A tyrosine projecting from a loop was the landmark of this site on the Ig-like V-type domain of mouse butyrophilin-like protein 9. Beside it lay a strand surface mixing nonpolar and charged side chains.

Target sequence: DKVWVLGPEESILARVGEAVEFPCRLSSYQDAEHMEIRWFRAQVSNVVYLYQEPQGRSSLQMAQFRNRTLFEAYDIAEGSVNLHILKVLPSDEGRYGCRFLSDNFSGEATWELE

Starting minibinder, 81 residues: GEEERERLARALKRFLEEKGPQLNSNVKVVLRILIRIAEMKSPKKIERAARSLDEALEYVKEHREEFGEVADGILEVLGRR

Predicted complex (target, then binder):
Amino acid sequence: DKVWVLGPEESILARVGEAVEFPCRLSSYQDAEHMEIRWFRAQVSNVVYLYQEPQGRSSLQMAQFRNRTLFEAYDIAEGSVNLHILKVLPSDEGRYGCRFLSDNFSGEATWELE
Amino acid sequence: GEEERERLARALKRFLEEKGPQLNSNVKVVLRILIRIAEMKSPKKIERAARSLDEALEYVKEHREEFGEVADGILEVLGRR
């Protein structure tokens, strides 16, 4: 009955210049298309990528991630999304998370990118 | 059509399999995304994938040389209809 957000492993090791994945999903297989889904760095206001139907707006995205993200929503009807960060930089190291938000749900998961 | 996308998906899979050790991870990510999109059957999923496709196609256009023999097919089959 309880729903929570599942992210990637607590610690992810990435190599400079390579790509890394930040998959996130709801523990239940419920439709997330109506939700705001946000990947963030350190705190929720630091937007790595924002999904909000019908808009996927890069204008809210932190400049350092512009043109370096690839979003996947193929299984969003089952509550699953994925974000790829391309061309990883040493400055990308840090704490990240994803948050699913709707009128009657709020949940997040966090992890470390090393 | 669907048949063209299936043929493209097979070509992309072969390219990834044969060239994989030589490809950087960014190229491999884009290939996997394009394969997934090319294999989609559901009109709703295809519609939901439009942003992912646009982002992936832009990468291919900017890094055409890294996609070698499959670059033209990607842009033709998935880029414009």

The binder's second and third helices gathered around that tyrosine, target Tyr74, and extended across target Leu70 toward Leu86 and Lys87. All structures and effects on binding were computed from models of the interface, and none was measured.

## Variant 1: S52K

The binder was changed by S52K, and a large impairment of binding was predicted. Binder Ser52, in the third helix, had hydrogen-bonded to the backbone of target Phe71 and rested against Tyr74. The variant could not be placed reliably, perhaps because a long, charged lysine did not fit so near the target backbone. The start remained the incumbent.

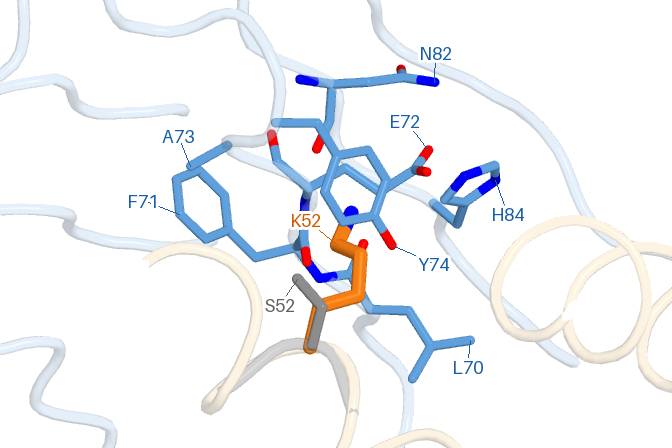
S52K is laid onto the earlier pose, with the old side chain gray, the new one orange, and target residues including Phe71 and Tyr74 blue. Throughout, dashed lines are the polar contacts of just the one model drawn; the text counts only contacts that most of the models share.

## Variant 2: S25N

S25N was annotated as reducing predicted affinity and was dropped. Binder Ser25, in the second helix, had hydrogen-bonded to target Glu18 and the backbone of Ala19. No dependable pose emerged with asparagine, which is also polar but may have been too long for that network.

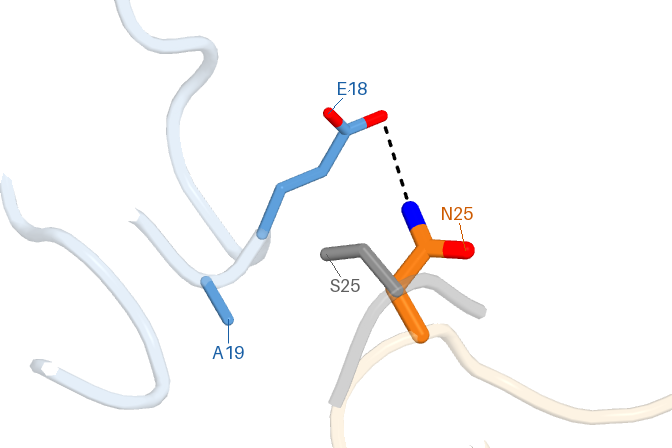
S25N is shown beside target Glu18 and Ala19.

## Variant 3: I37V

The computed effect of I37V on binding was neutral, so the incumbent stayed. Binder Ile37, in the second helix, had leaned on target Tyr74, whereas the shorter valine made no lasting contact. A salt bridge appeared between binder Arg32 and target Glu21, so the lost packing was probably either minor or offset.

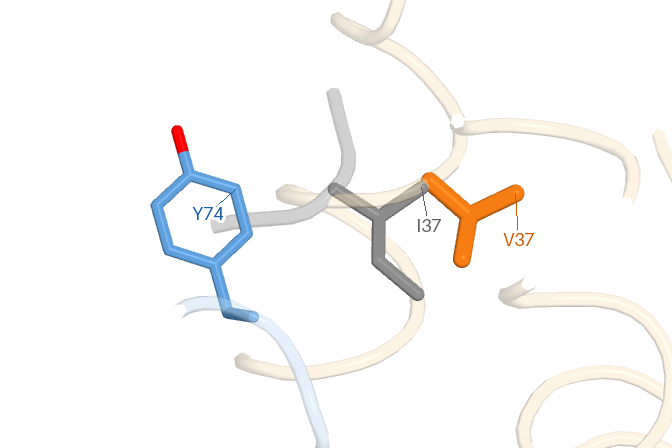
I37V is shown with target Tyr74.

## Variant 4: N26F and R51L

As far as predicted binding went, N26F with R51L was detrimental. Binder Asn26 had hydrogen-bonded to the backbones of target Gly17 and Lys87, while binder Arg51 lay against target Tyr51 and Gly56. Phenylalanine cannot supply such side-chain hydrogen bonds, but with two replacements and an uncertain pose, the cause stayed open. Neither was kept.

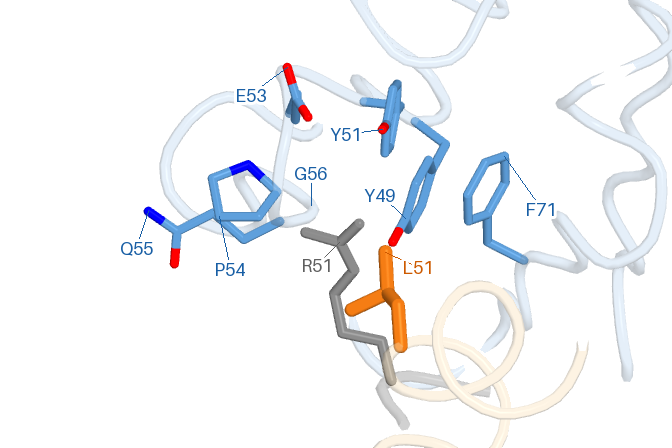
R51L is shown among target Tyr49, Tyr51 and Gly56.

## Variant 5: S25R

Changing the binder by S25R impaired modelled binding, and serine was retained. Its hydrogen bonds to target Glu18 and Ala19 gave way to a complex with no reliable arrangement. Together with the asparagine result, this suggested that the target loop suited a small hydroxyl side chain better than a longer polar one.

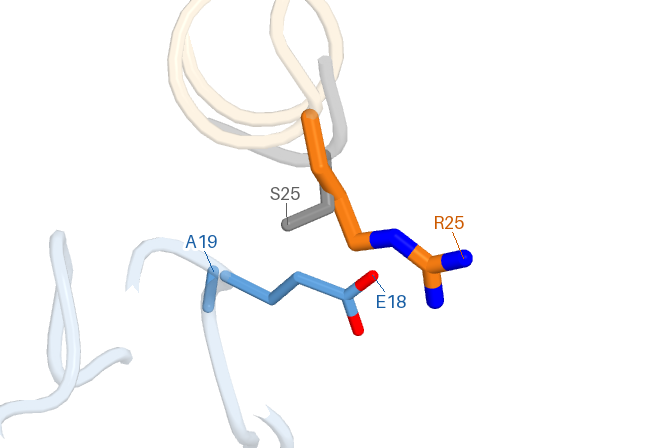
S25R is shown next to target Glu18 and Ala19.

## Variant 6: R48H

The prediction marked R48H as affinity-neutral, and it was not adopted. Binder Arg48, in the third helix, had formed a salt bridge with target Glu33; histidine instead settled against target Ile76. Packing apparently could stand in for the charge pair.

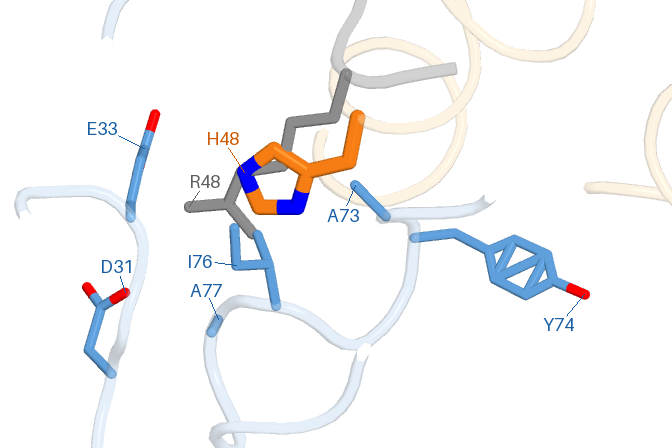
R48H is shown with target Glu33 and Ile76.

## Variant 7: A49H

The effect of A49H on predicted binding was positive, and this variant became the incumbent. Binder Ala49, in the third helix, had sat against target Tyr74, while histidine only grazed Ala73 and Tyr74. Those faint contacts did not explain the gain.

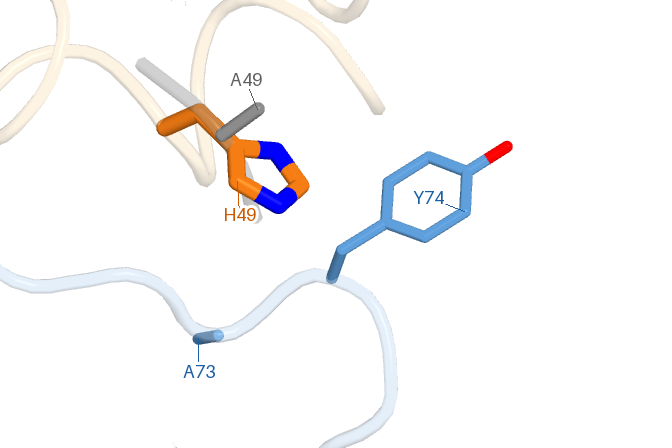
A49H is shown beside target Ala73 and Tyr74.

## Variant 8: R51K and S52N

For modelled binding, R51K with S52N was severely detrimental, and both were discarded. In the incumbent, binder Arg51 touched target Tyr49 and hydrogen-bonded to the Leu50 backbone, while binder Ser52 bonded to the backbone of target Phe71. The variant had no trustworthy pose. The resemblance to S52K suggested crowding at position 52, although this pair did not isolate it.

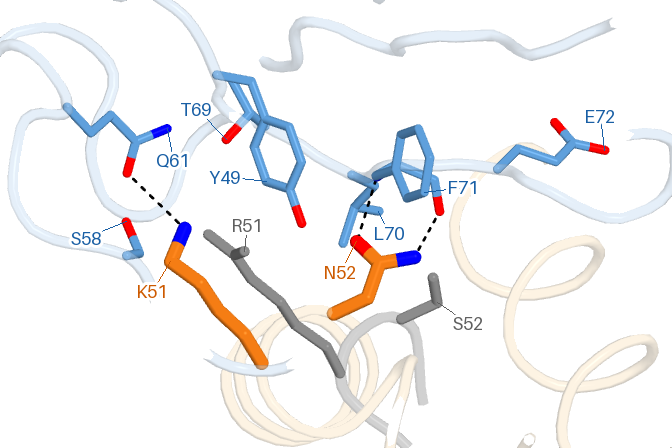
R51K and S52N are shown with target Tyr49, Leu70 and Phe71.

## Variant 9: M40L

The replacement M40L brought no net change in expected binding, so methionine stayed. Binder Met40 had reached target Tyr74 from a loop, and the shorter, branched leucine scarcely met it. As with I37V, loosening one contact around the tyrosine seemed tolerable.

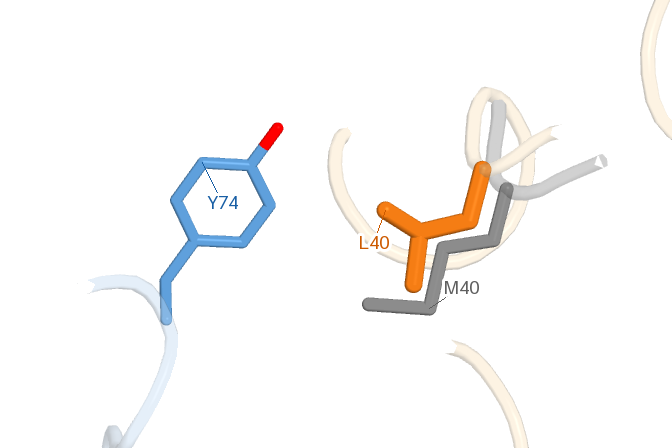
M40L is shown near target Tyr74.

## Variant 10: E55V

E55V was computed to be strongly affinity-enhancing and joined A49H in the incumbent. Binder Glu55, in the third helix, had touched target Leu70 and hydrogen-bonded to the Phe71 backbone. Valine packed against target Asn67 and Leu70, plausibly covering the leucine without the cost of burying a charge.

Elsewhere, binder Lys44 gained a salt bridge to target Glu33, and binder Arg48 gained packing against target Tyr51 and Ala73. Binder Tyr59 lost its contact with target Leu86.

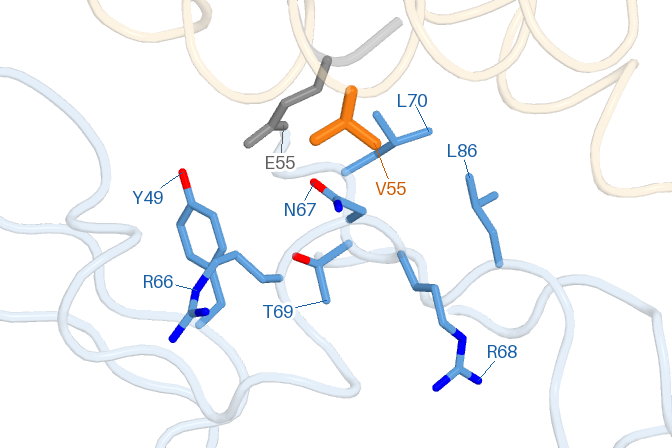
E55V is shown among target Asn67, Thr69 and Leu70.

## Variant 11: V55A

The predicted effect of V55A on binding was negative, and valine was kept. Alanine still met target Asn67 but no longer reached Leu70, supporting the inference that nonpolar bulk mattered here. Binder Arg51 also exchanged its hydrogen bond to the backbone of target Arg66 for packing against Tyr49.

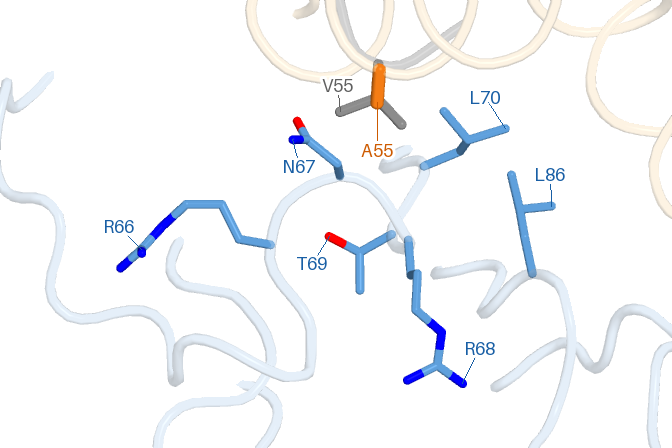
V55A is shown with target Asn67 and Leu70.

## Variant 12: R36K and Y59Q

As far as computed binding went, R36K with Y59Q was neutral, leaving the incumbent in place. Binder position 36 traded packing against target Tyr74 for a salt bridge with Glu72. Binder Tyr59 had rested on target Lys87; glutamine hydrogen-bonded to that lysine and touched Leu86. The new contacts may have roughly balanced the old.

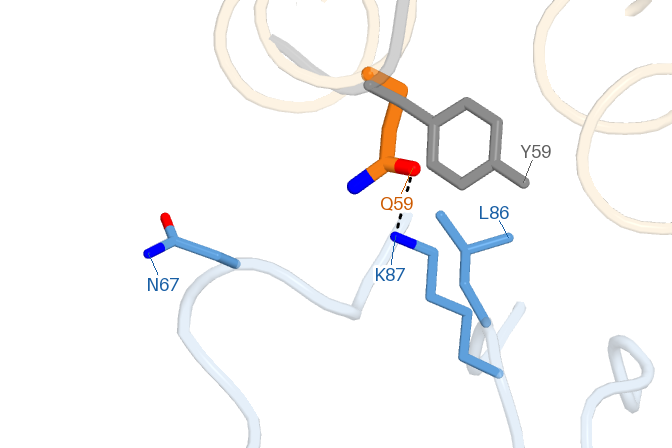
Y59Q is shown with target Asn67, Leu86 and Lys87.

## Variant 13: R48F and R51S

The binder received R48F and R51S, and weaker binding was predicted. Binder Phe48 kept arginine's packing against target Glu33, Tyr51 and Ala73 but lost the salt bridge. Binder Ser51 hydrogen-bonded to target Tyr49, replacing contacts with Ser58 and the Arg66 backbone, and binder Lys44 gained a bridge to target Glu53. Removing both arginines may have cost more than these gains returned, but their shares were unresolved. The pair was dropped.

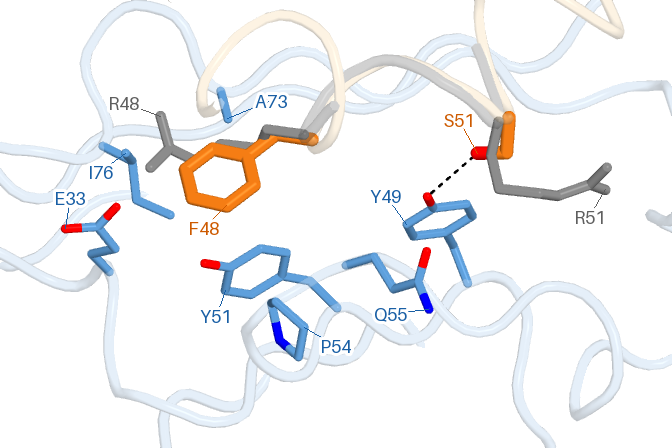
R48F and R51S are shown among target Glu33, Tyr49, Tyr51 and Ala73.

## Variant 14: K44S and R51K

K44S with R51K was annotated as neutral for predicted affinity and was not carried forward. Binder position 44 lost its salt bridge to target Glu33. Lysine at binder position 51 only brushed target Tyr49, giving up Ser58 and Arg66, and binder Arg36 left target Tyr74. None of these contacts appeared essential.

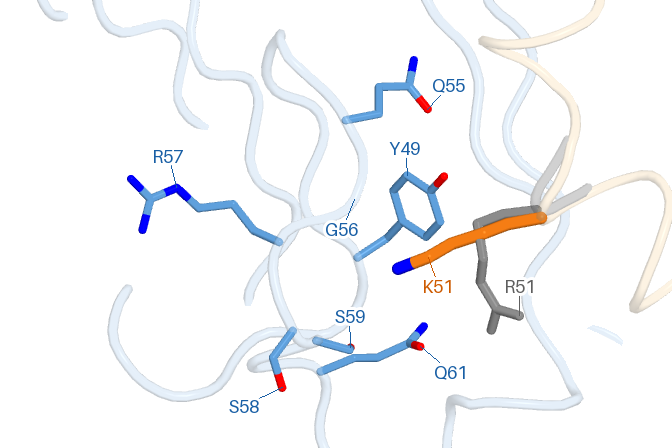
R51K is shown near target Tyr49, Ser58 and Gln61.

## Variant 15: V30W

The modelled effect of V30W on binding was strongly negative, so the incumbent stood. Binder Val30, in the second helix, had only skimmed target Leu70 and Leu86, and tryptophan yielded no convincing pose. The light contact probably did not mean there was room for a large indole ring.

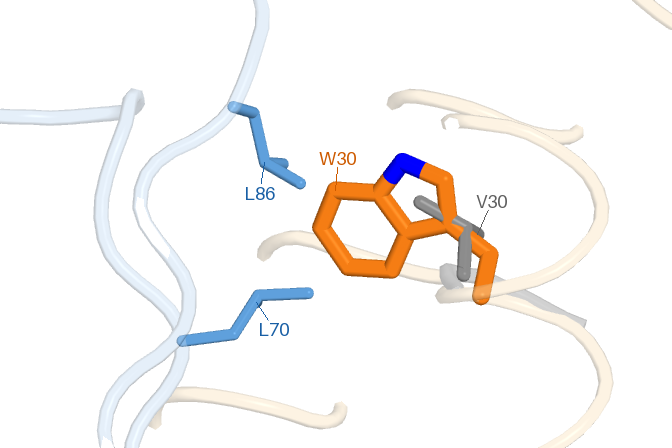
V30W is shown with target Leu70 and Leu86.

## Variant 16: H63N

For expected binding, H63N was neutral, and histidine stayed. Binder His63, in a loop, had hydrogen-bonded to target Lys87, whereas asparagine found no steady partner. Binder Lys44 gained a salt bridge to target Glu53, so the lost bond was presumably weak or compensated.

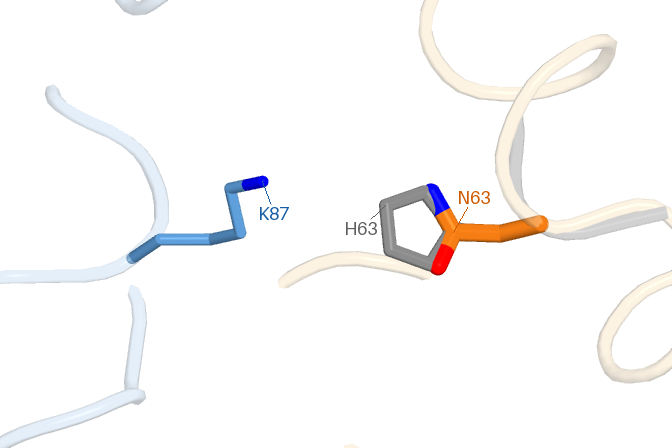
H63N is shown beside target Lys87.

## Variant 17: I33F and R48V

The binder was changed by I33F and R48V; enhanced binding was predicted, and both entered the incumbent. Binder Ile33, in the second helix, had contacted target Leu70 and Glu72, while phenylalanine retained Leu70 alone. Binder Val48 gave up arginine's contacts with target Glu33 and Ala73, kept Tyr51, and added Gln55 and Phe71.

Binder Lys44 gained a bridge to target Glu53, binder Asn26 lost target Leu86, and binder Arg51 lost its bond to target Arg66. A better nonpolar fit against the target's leucine and aromatic rings was a plausible explanation, but neither replacement was tested alone.

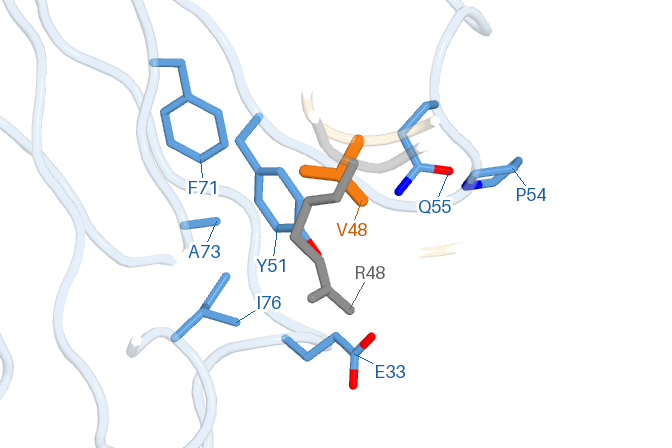
R48V is shown among target Tyr51, Gln55 and Phe71.

## The resulting design

The best design overall combined I33F, R48V, A49H and E55V. It ranked far above the start in predicted binding, and its interface was modelled with confidence.

Final sequence: GEEERERLARALKRFLEEKGPQLNSNVKVVLRFLIRIAEMKSPKKIEVHARSLDVALEYVKEHREEFGEVADGILEVLGRR

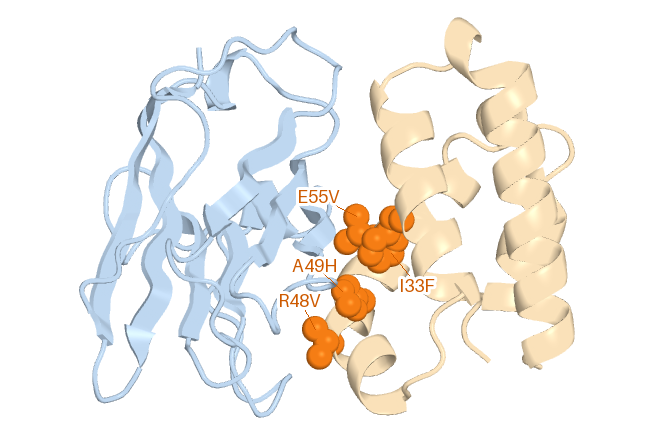
The whole final complex is shown with the target pale blue, the binder pale orange, and side chains that differ from the start as orange spheres.

## What the target asked of a binder

The predictions favored nonpolar cover for target Leu70, most clearly from binder Val55, which outperformed both glutamate and alanine. Binder Phe33 on the same leucine and binder Val48 against target Tyr51 and Phe71 were favored as a pair. Histidine was preferred to alanine at binder position 49; in the final model it lay along target Glu72, Ala73 and Tyr74 and hydrogen-bonded to the Ala73 backbone.

They also favored small polar side chains wherever the binder met target backbone closely: Ser25 at target Glu18 and Ala19, Ser52 at target Phe71 and, less certainly, Asn26 at target Gly17 and Lys87. Binder positions 36, 37, 40, 44, 59 and 63 tolerated the replacements tried, while position 51 was never varied alone. The choices to avoid, on these predictions, were longer side chains at binder positions 25 and 52, tryptophan at 30, and an acidic or very small residue at 55.